A binder to this site on S-formylglutathione hydrolase from Dikarya faces a mixed chemical problem. The surface is built largely from loops, and it sets aromatic rings, which favor burial, among acidic and polar groups, which need new partners when they lose contact with water. All structures and effects on binding here are computed predictions, presumably reasonable but not measured.

Target sequence: MSLNVSSQNKVFGGILTKYSFLSKVLGNLNANMNVFVPEGASDSHKVPVLYYLSGLTCTEDNAAQKGHLFQAAAQENLAIVFPDTSPRGANIQGEEDSWDFGTGAGFYVNATKAPWSQYYHMYDHVHKEIPDMIKKANLPIDVTRASILGHSMGGHGALVLYLREPNSYRAASAFAPISHPTNCDVGKKLIQGYLEGGLEEGQAYDASLLLSKVSSRKIDILVDCGLNDNFYKDKTLQPESLIEAAKKSGLDESQVQVRLHEGYDHSYYFVSTFAADHVHWHAKFLK

Starting minibinder, 65 residues: MDISKKEAKALYERLKASDDDEESDRIVEEFKEAGAERYALYSLQVHGDFLDPERRQRLIEEVLS

Backbone model:
């Protein structure tokens, strides 16, 4: 099993490589990812890694091209990995019907409801398969020093992975995350469509519910969300539910920081404004 | 929404390619009639950074109106 190079670009002294590979976790479909390796990385000096999870309708390309993450990553000597947002080519009936379900909308769950359960394993793809592929390919990346962030659907994914996998990620951050999917229409749709056990099983993919049950564990979470974001206004995002969950778990704002910003929306203009801050923040936990 | 993701994406590509305010207003109305205005808004915000910025903002305002 090997990574195939689709393209390479030099950026801030490092190399951004687009890879493709046969994904066993995604039902033997071809999967893509972008990997940034900073100039200082080598076999004798492997660097920590930051996973960036993208939102609905995106691929591994959007944040690599317009997230503006690489200057800070190069400065901090960090790699960045950009997975895709769903399996591609599963050819499931209805897969292309909605923008918020199916293709481009894997929601970083391991689907348990047929026929999605055959292919839609984005949780294991991100958590297990991609780190294994990076290690087996001998990239100059130390997959044991990892942190995670994401935007929108990917913000949900980053927080859920962090909270469910206490030994895998040193910290988590998010831009405009879907924070409480058991309590919004988009979240209820993914739960009903992907998960055989419905709302009960869906609690395991709800960052607010997971955070409210944390005990005896180091937590470092940073969230930014725009007040002019229409998905904040219509309660799709619900970042305040993370504040309430943190209080229930005895965590304070130095451990779970939620920042709300006037004037910002759901765009990559918002993401790119705070991207360097997040990268530098993550680097503190990866040294 | 009343249309598929493929149909919504095709409609968005028509919107992106339009350079006429009357045509683009009609396309936005097609989104609204199809119940796809949330998709249109999301697409303009997340994927619309290659549009002329003034046109992008006008279209966002039209979707929200």
């Amino acid at each position: 099993m090997s990574l195939n190079v689709s393209s390479q670009n030099k950026v801030f002294g490092g190399i951004l490589t687009k890879y493709s590979f046969l994904s066993k976790v995604l039902g033997n479909l071809n999967a893509n990812m972008n990997v940034f390796v900073p100039e200082g990385a080598s076999d004798s000096h492997k660097v920590p890694v930051l996973y960036y999870l993208s939102g609905l309708t995106c691929t591994e390309d959007n944040a690599a091209q317009k997230g503006h993450l690489f200057q800070a990553a190069a400065q901090e000597n960090l790699a960045i990995v950009f997975p895709d947002t769903s399996p591609r080519g599963a050819n499931i009936q209805g897969e292309e019907d909605s923008w918020d379900f199916g293709t481009g909308a894997g929601f970083y769950v391991n689907a348990t409801k047929a026929p999605w359960s055959q292919y839609y394993h984005m949780y294991d793809h991100v958590h297990k398969e991609i780190p294994d592929m990076i290690k087996k390919a001998n990239l100059p990346i130390d997959v044991t020093r990892a942190s995670i962030l994401g935007h929108s659907m990917g913000g949900h994914g980053a927080l859920v992975l962090y909270l469910r996998e206490p030994n895998s990620y040193r910290a988590a951050s998010a831009f405009a995350p879907i924070s409480h999917p058991t309590n919004c229409d988009v979240g209820k749709k993914l739960i009903q469509g992907y998960l055989e056990g419905g709302l009960e099983e869906g609690q395991a993919y709800d960052a607010s519910l997971l955070l409210s049950k944390v005990s005896s564990r180091k937590i470092d979470i940073l969230v930014d969300c725009g007040l002019n974001d229409n998905f904040y206004k219509d309660k799709t995002l619900q970042p305040e539910s993370l504040i309430e969950a943190a209080k229930k778990s005895g965590l304070d704002e130095s451990q779970v920081q939620v920042r709300l910003h006037e004037g910002y929306d759901h765009s990559y203009y918002f993401v790119s404004t705070f991207a360097a801050d997040h990268v530098h923040w993550h680097a503190k936990f990866l040294k | 929404m009343d249309i598929s993701k493929k149909e919504a994406k095709a409609l968005y590509e028509r919107l992106k390619a339009s350079d006429d305010d009357e045509e683009s207003d009609r396309i936005v109305e097609e989104f609204k009639e199809a119940g796809a205005e949330r998709y249109a808004l999301y697409s303009l915000q997340v994927h619309g950074d290659f549009l002329d910025p003034e046109r992008r903002q006008r279209l966002i305002e039209e979707v929200l109106s």

Each mutant is made from, and compared with, the best design so far, called the reference. Target residues are labelled as such, and all others belong to the binder.

## Mutant 1: L41I

L41, in helix 3, rests against target N230. On the matter of L41I, predicted binding is essentially unaffected. Isoleucine touches the same residue, suggesting that this contact tolerates either branching pattern in a side chain of this size. The starting design remains the reference.

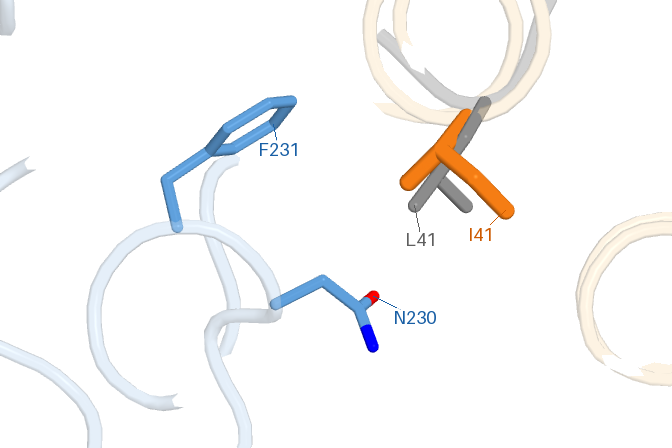
L41I near target N230 and F231, with the old side chain gray, the new one orange and target residues blue. Only one of the repeated predictions is pictured each time, with dashes for its possible hydrogen bonds; some don't hold up in repeat predictions, and the text doesn't count them.

## Mutant 2: S24R, L64A

S24, in helix 2, has no steady target contact, and L64, in helix 4, only grazes target N230. Introducing S24R and L64A raises the binder's predicted affinity. Neither position gains a contact, but Q45 now hydrogen bonds to target N230 and the backbone of target H266. The benefit may therefore be indirect, and it cannot be assigned to either mutation. Both are carried forward in the new reference.

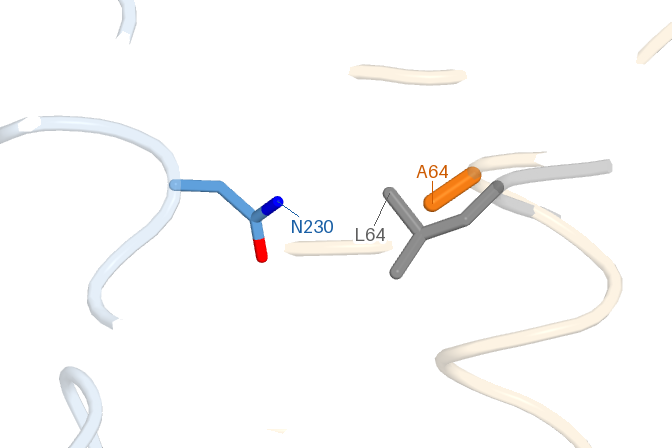
L64A beside target N230.

## Mutant 3: R56M

R56, in helix 4, forms a salt bridge with target D265, hydrogen bonds to target S267 and lies against target Y269. R56M is expected to weaken the complex greatly. The mutant cannot be placed reliably on the target, plausibly because methionine offers neither the charge nor the hydrogen bond donors of arginine. R56 is retained.

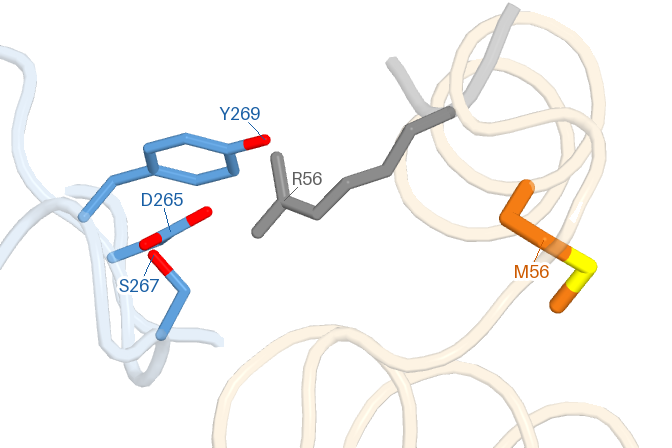
R56M laid onto the reference pose, with target D265, S267 and Y269.

## Mutant 4: Q45E

Q45, in helix 3, lies against target D265, H266 and S267, with hydrogen bonds to the target's N230 and H266 backbone. When Q45E is introduced into the reference, modelled binding is weakened. Glutamate keeps both hydrogen bonds but brings a negative charge close to target D229 and D265. Since its shape is nearly that of glutamine, repulsion is the likely cause. The mutation is dropped.

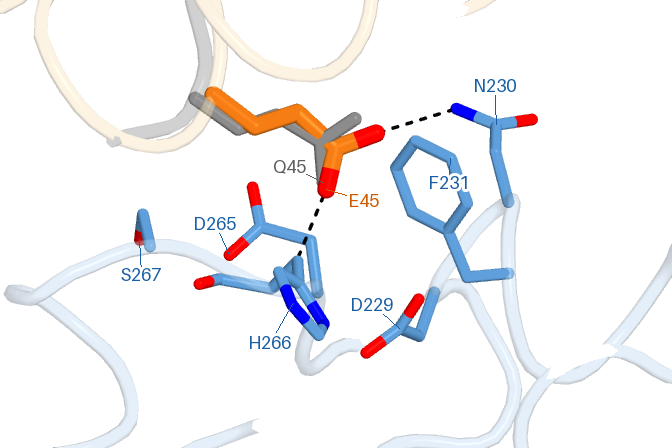
Q45E among target D229, N230, F231, D265, H266 and S267.

## Mutant 5: M1F, L41Y, Y42F, A64M

The terminal M1 brushes target W99, while L41 and, faintly, A64 touch target N230. Y42, in helix 3, nestles among target L56, T57, W99, F231 and H266 and hydrogen bonds to the target L56 backbone. M1F, L41Y, Y42F and A64M leave a much weaker predicted binder.

F1 and M64 make firmer contacts, and Y41 reaches the target's F231 and N230 backbone. F42 keeps its neighbors but, lacking a hydroxyl, loses the hydrogen bond. The links from Q45 to target N230 and from R56 to target D265 also disappear. Lost polar interactions may outweigh the added packing, although no single mutation can be blamed. None is kept.

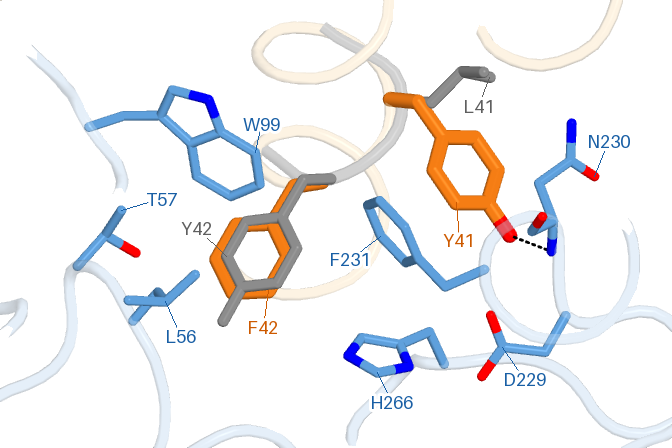
Y42F and L41Y, with target residues including L56, W99, N230 and F231.

## Mutant 6: Y39E, V46T

In helix 3, Y39 leans on target W99, and the V46 backbone hydrogen bonds to target K66. With Y39E and V46T, computed binding deteriorates sharply versus the reference. No dependable bound arrangement emerges. Replacing an aromatic partner of tryptophan with a carboxylate could be costly, but so could the added polarity at position 46. Both mutations are discarded.

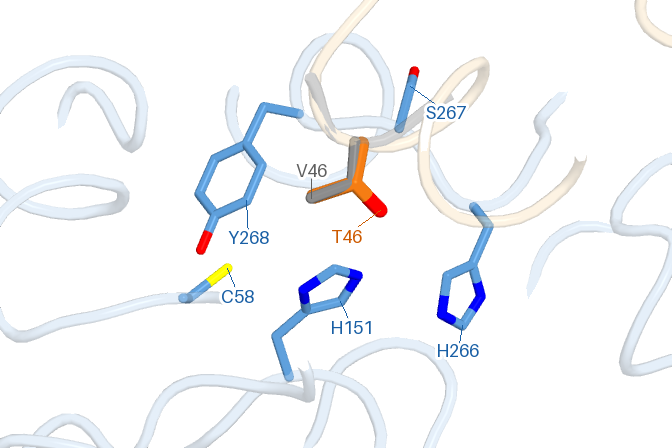
V46T with target C58, H151, H266, S267 and Y268.

## Mutant 7: L41Y

L41, the neighbor of target N230, now changes to tyrosine alone. In the case of L41Y, predicted binding suffers. Tyrosine adds a hydrogen bond to the target N230 backbone and a contact with target F231, so the contacts do not explain the loss. The decline is smaller than in mutant 5, suggesting that the other mutations contribute there. Leucine stays.

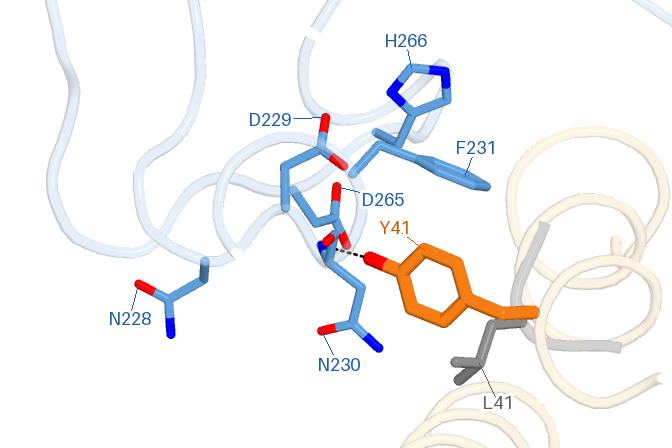
L41Y with target N228, D229, N230, F231, D265 and H266.

## Mutant 8: K5L, Y42H, L51M, I60N

K5, in helix 1, lies along the target loop from E96 to W99, forming a salt bridge with target E96 and a hydrogen bond to the target T103 backbone. Y42 occupies its pocket, loop residue L51 has no steady target contact, and I60, in helix 4, grazes target N230. Introducing K5L, Y42H, L51M and I60N greatly lowers predicted affinity.

L5 still follows the loop but forfeits the salt bridge. H42 hydrogen bonds to target L56 and T57 but no longer reaches target H266, and N60 has no steady partner. Lost charge pairing and a smaller ring may both contribute. The reference stands.

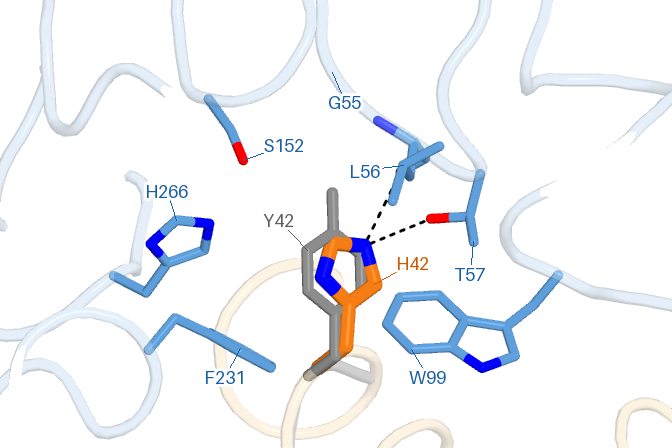
Y42H among target residues including L56, T57, W99, F231 and H266.

## Mutant 9: R38H, Y39L, H47Y, R56S

In helix 3, R38 touches target F231, forms a salt bridge with target D234 and hydrogen bonds to target T236, while H47 hydrogen bonds to target T57. Y39 and R56 engage target W99 and D265, respectively. R38H, Y39L, H47Y and R56S are expected to weaken the complex severely. The binder's placement becomes uncertain, so new contacts cannot be read. Losing R56 might suffice, by analogy with mutant 3. The set is rejected.

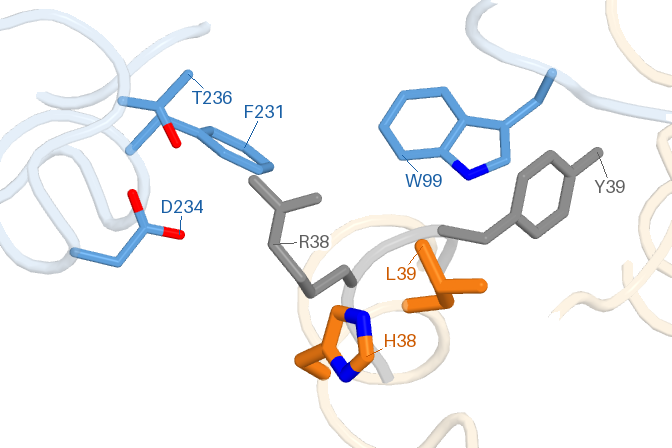
R38H and Y39L laid onto the reference pose, with target W99, F231, D234 and T236.

## Mutant 10: R38I, Y39V, D49R, R56L

R38 and R56 pair with target D234 and D265, Y39 meets target W99, and loop residue D49 lightly touches target K66 and Y269. When R38I, Y39V, D49R and R56L enter the reference, modelled binding is greatly weakened. No trustworthy complex results. Aliphatic residues cannot replace the salt bridges, and R49 might repel target K66, but these effects are not separated. Nothing is carried forward.

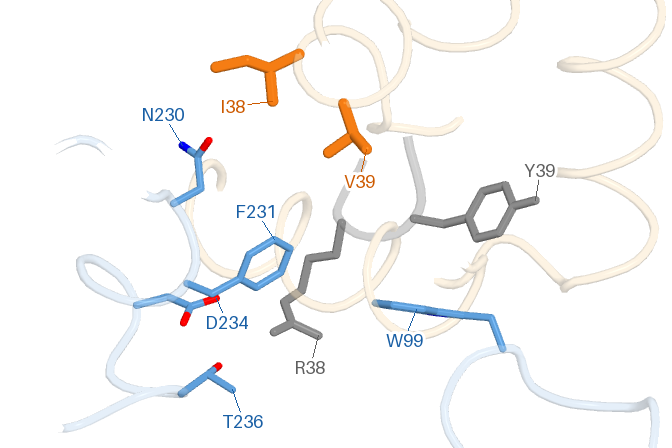
R38I and Y39V laid onto the reference pose, with target W99, N230, F231, D234 and T236.

## Mutant 11: L51K

L51 lies in the loop between helices 3 and 4, without a steady target partner. L51K leaves a far weaker binder in the prediction. Lysine has no steady partner either, yet K5 loses contact with target D97, and R56 with target Y269. Direct contacts at position 51 do not explain the result; leucine may support the binder's own fold. It is retained.

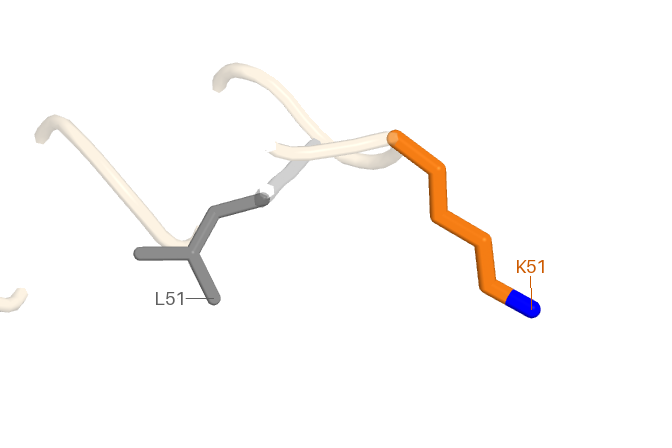
L51K, with the old binder laid onto the new pose and no target residue close enough to draw.

## Mutant 12: K5N, L41W, Y42F, L51Y

K5 pairs with target E96, L41 touches target N230, Y42 hydrogen bonds to target L56, and L51 lies outside the interface. With K5N, L41W, Y42F and L51Y, predicted binding deteriorates steeply versus the reference. The bound geometry is unreliable. The lost charge, the missing hydroxyl and the bulkier rings are all possible causes, and none of the mutations is adopted.

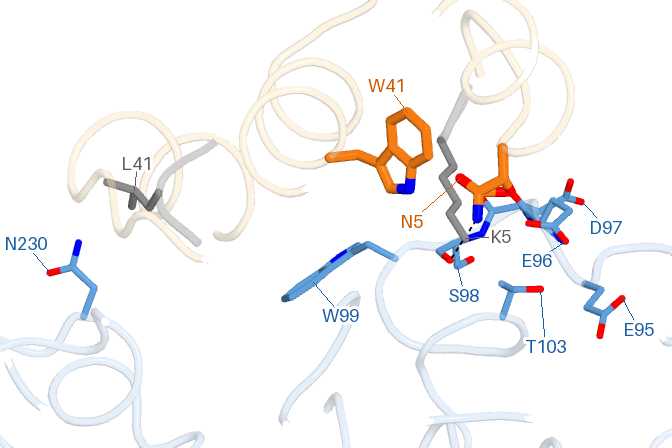
K5N and L41W, with target residues including E96, D97, W99 and N230.

## Mutant 13: K5Q, R38I, Y42V, D49I

K5 and R38 form salt bridges with target E96 and D234, Y42 sits beside target W99 and F231, and D49 skims target K66 and Y269. As for K5Q, R38I, Y42V and D49I together, computed binding suffers heavily. No clear binding mode remains. Valine probably underfills the tyrosine pocket, and neutral residues cannot preserve the charge pairs, although each mutation's share is unknown. The reference is unchanged.

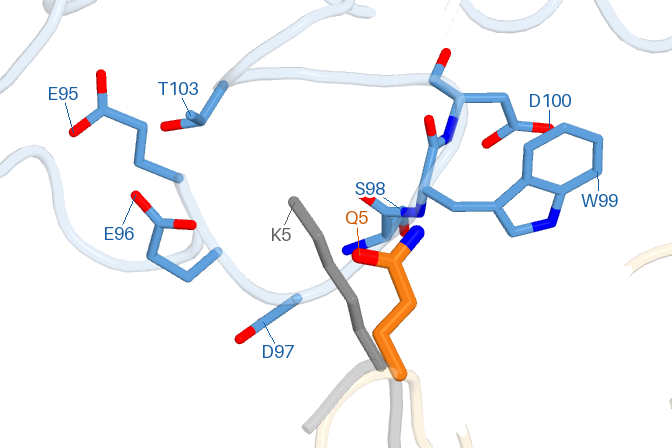
K5Q laid onto the reference pose, with target E95 through D100 and T103.

## Mutant 14: R26E

R26, in helix 2, makes no lasting contact with the target. Introducing R26E keeps predicted affinity about the same. Glutamate also stays clear of the target, which probably explains why a full charge reversal is tolerated here. The mutation is not carried forward.

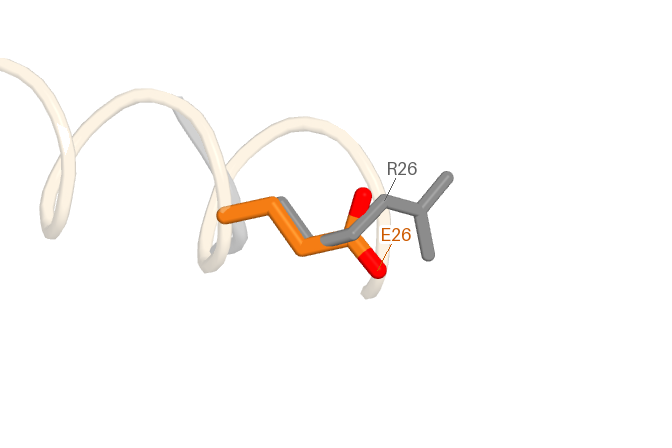
R26E, with no target residue close enough to draw.

## Mutant 15: K5R

K5 runs along the target's acidic loop, pairing with target E96 and hydrogen bonding to the target T103 backbone. K5R is expected to strengthen the complex. Arginine keeps the salt bridge and lies against target E96, S98, W99 and T103, while its backbone hydrogen bonds to those of target E96 and D97. Neighboring K6 also gains contact with target E96. A longer, broader cation seems to seat this end of helix 1 better. This mutant becomes the reference.

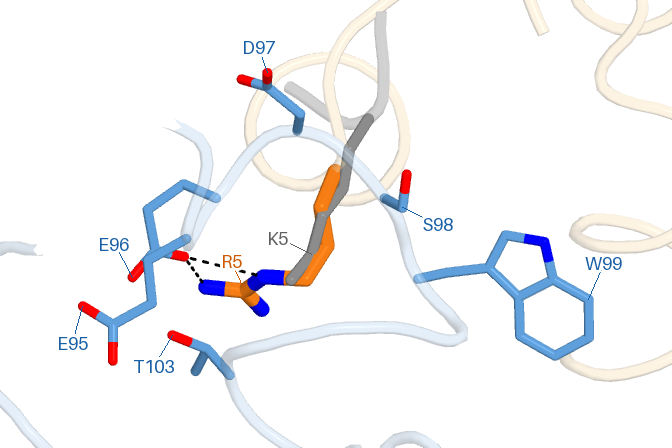
K5R with target E95, E96, D97, S98, W99 and T103.

## Mutant 16: A34N, R38M

A34, in helix 2, has no steady target contact, whereas R38 engages target F231, D234 and T236. When A34N and R38M are introduced into the reference, predicted binding is weakened. N34 finds no target partner, and M38 retains only the contact with target F231. The uncompensated loss of a salt bridge and hydrogen bond is a plausible cause, though A34N could also disturb the binder. The pair is set aside.

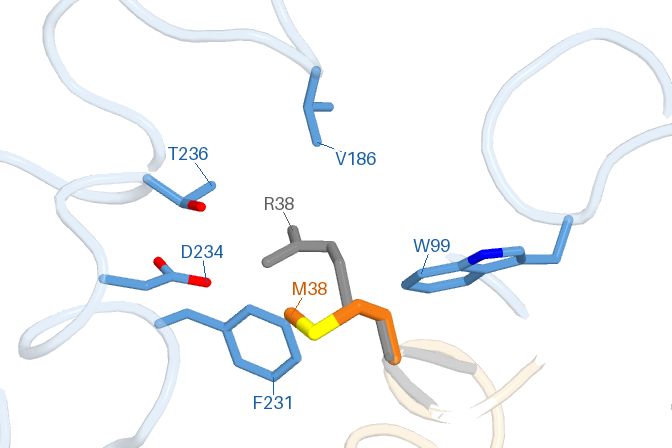
R38M with target W99, V186, F231, D234 and T236.

## Mutant 17: K6L, R38M, Q57R, E61D

K6, in helix 1, touches target E96, and R38 engages target F231, D234 and T236. Q57 and E61, in helix 4, have no steady target contacts. K6L, R38M, Q57R and E61D leave a stronger predicted binder.

M38 now lies against both target W99 and F231, and R57 joins R56 in pairing with target D265. L6 keeps the contact with target E96, while D61 has none. Because R38M also appears in the weaker mutant 16, it cannot simply be credited. The new salt bridge may offset the one lost at position 38, but no mutant isolates it. All four mutations are kept.

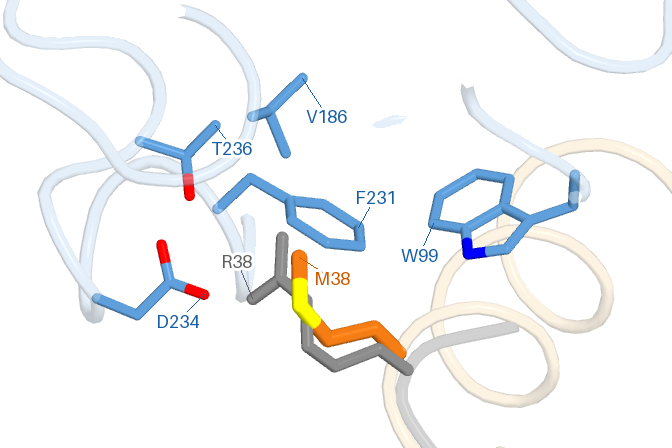
R38M in this combination, with target W99, V186, F231, D234 and T236.

## The final design and the target's preferences

Mutant 17 is the best design overall and is predicted to bind far better than the start, with a confidently modelled interface. It carries K5R, K6L, S24R, R38M, Q57R, E61D and L64A.

Final sequence: MDISRLEAKALYERLKASDDDEERDRIVEEFKEAGAEMYALYSLQVHGDFLDPERRRRLIDEVAS

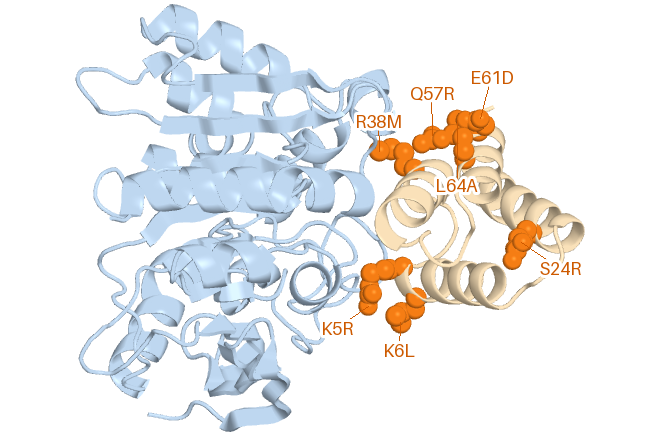
The final complex, with the target pale blue, the binder pale orange and side chains that differ from the start as orange spheres.

The predictions favor positive charge facing two acidic parts of the target. At position 5, beside target E96, arginine does better than lysine. Target D265 is best served by arginine at 56, possibly helped by another at 57.

Along helix 3, the favored design places Y42 in the pocket, with a hydrogen bond to the target L56 backbone, Y39 on target W99 and H47 against target T57, although these positions are varied only in combinations. Position 45 favors a neutral amide, and position 41 a medium aliphatic side chain. Position 38 can hold arginine or, in a suitable context, methionine against the target's aromatic rings.

The predictions argue against removing the charge at 56, placing an acid at 45, enlarging 41 to tyrosine, or putting lysine at 51, even though that position has no steady contact with the target.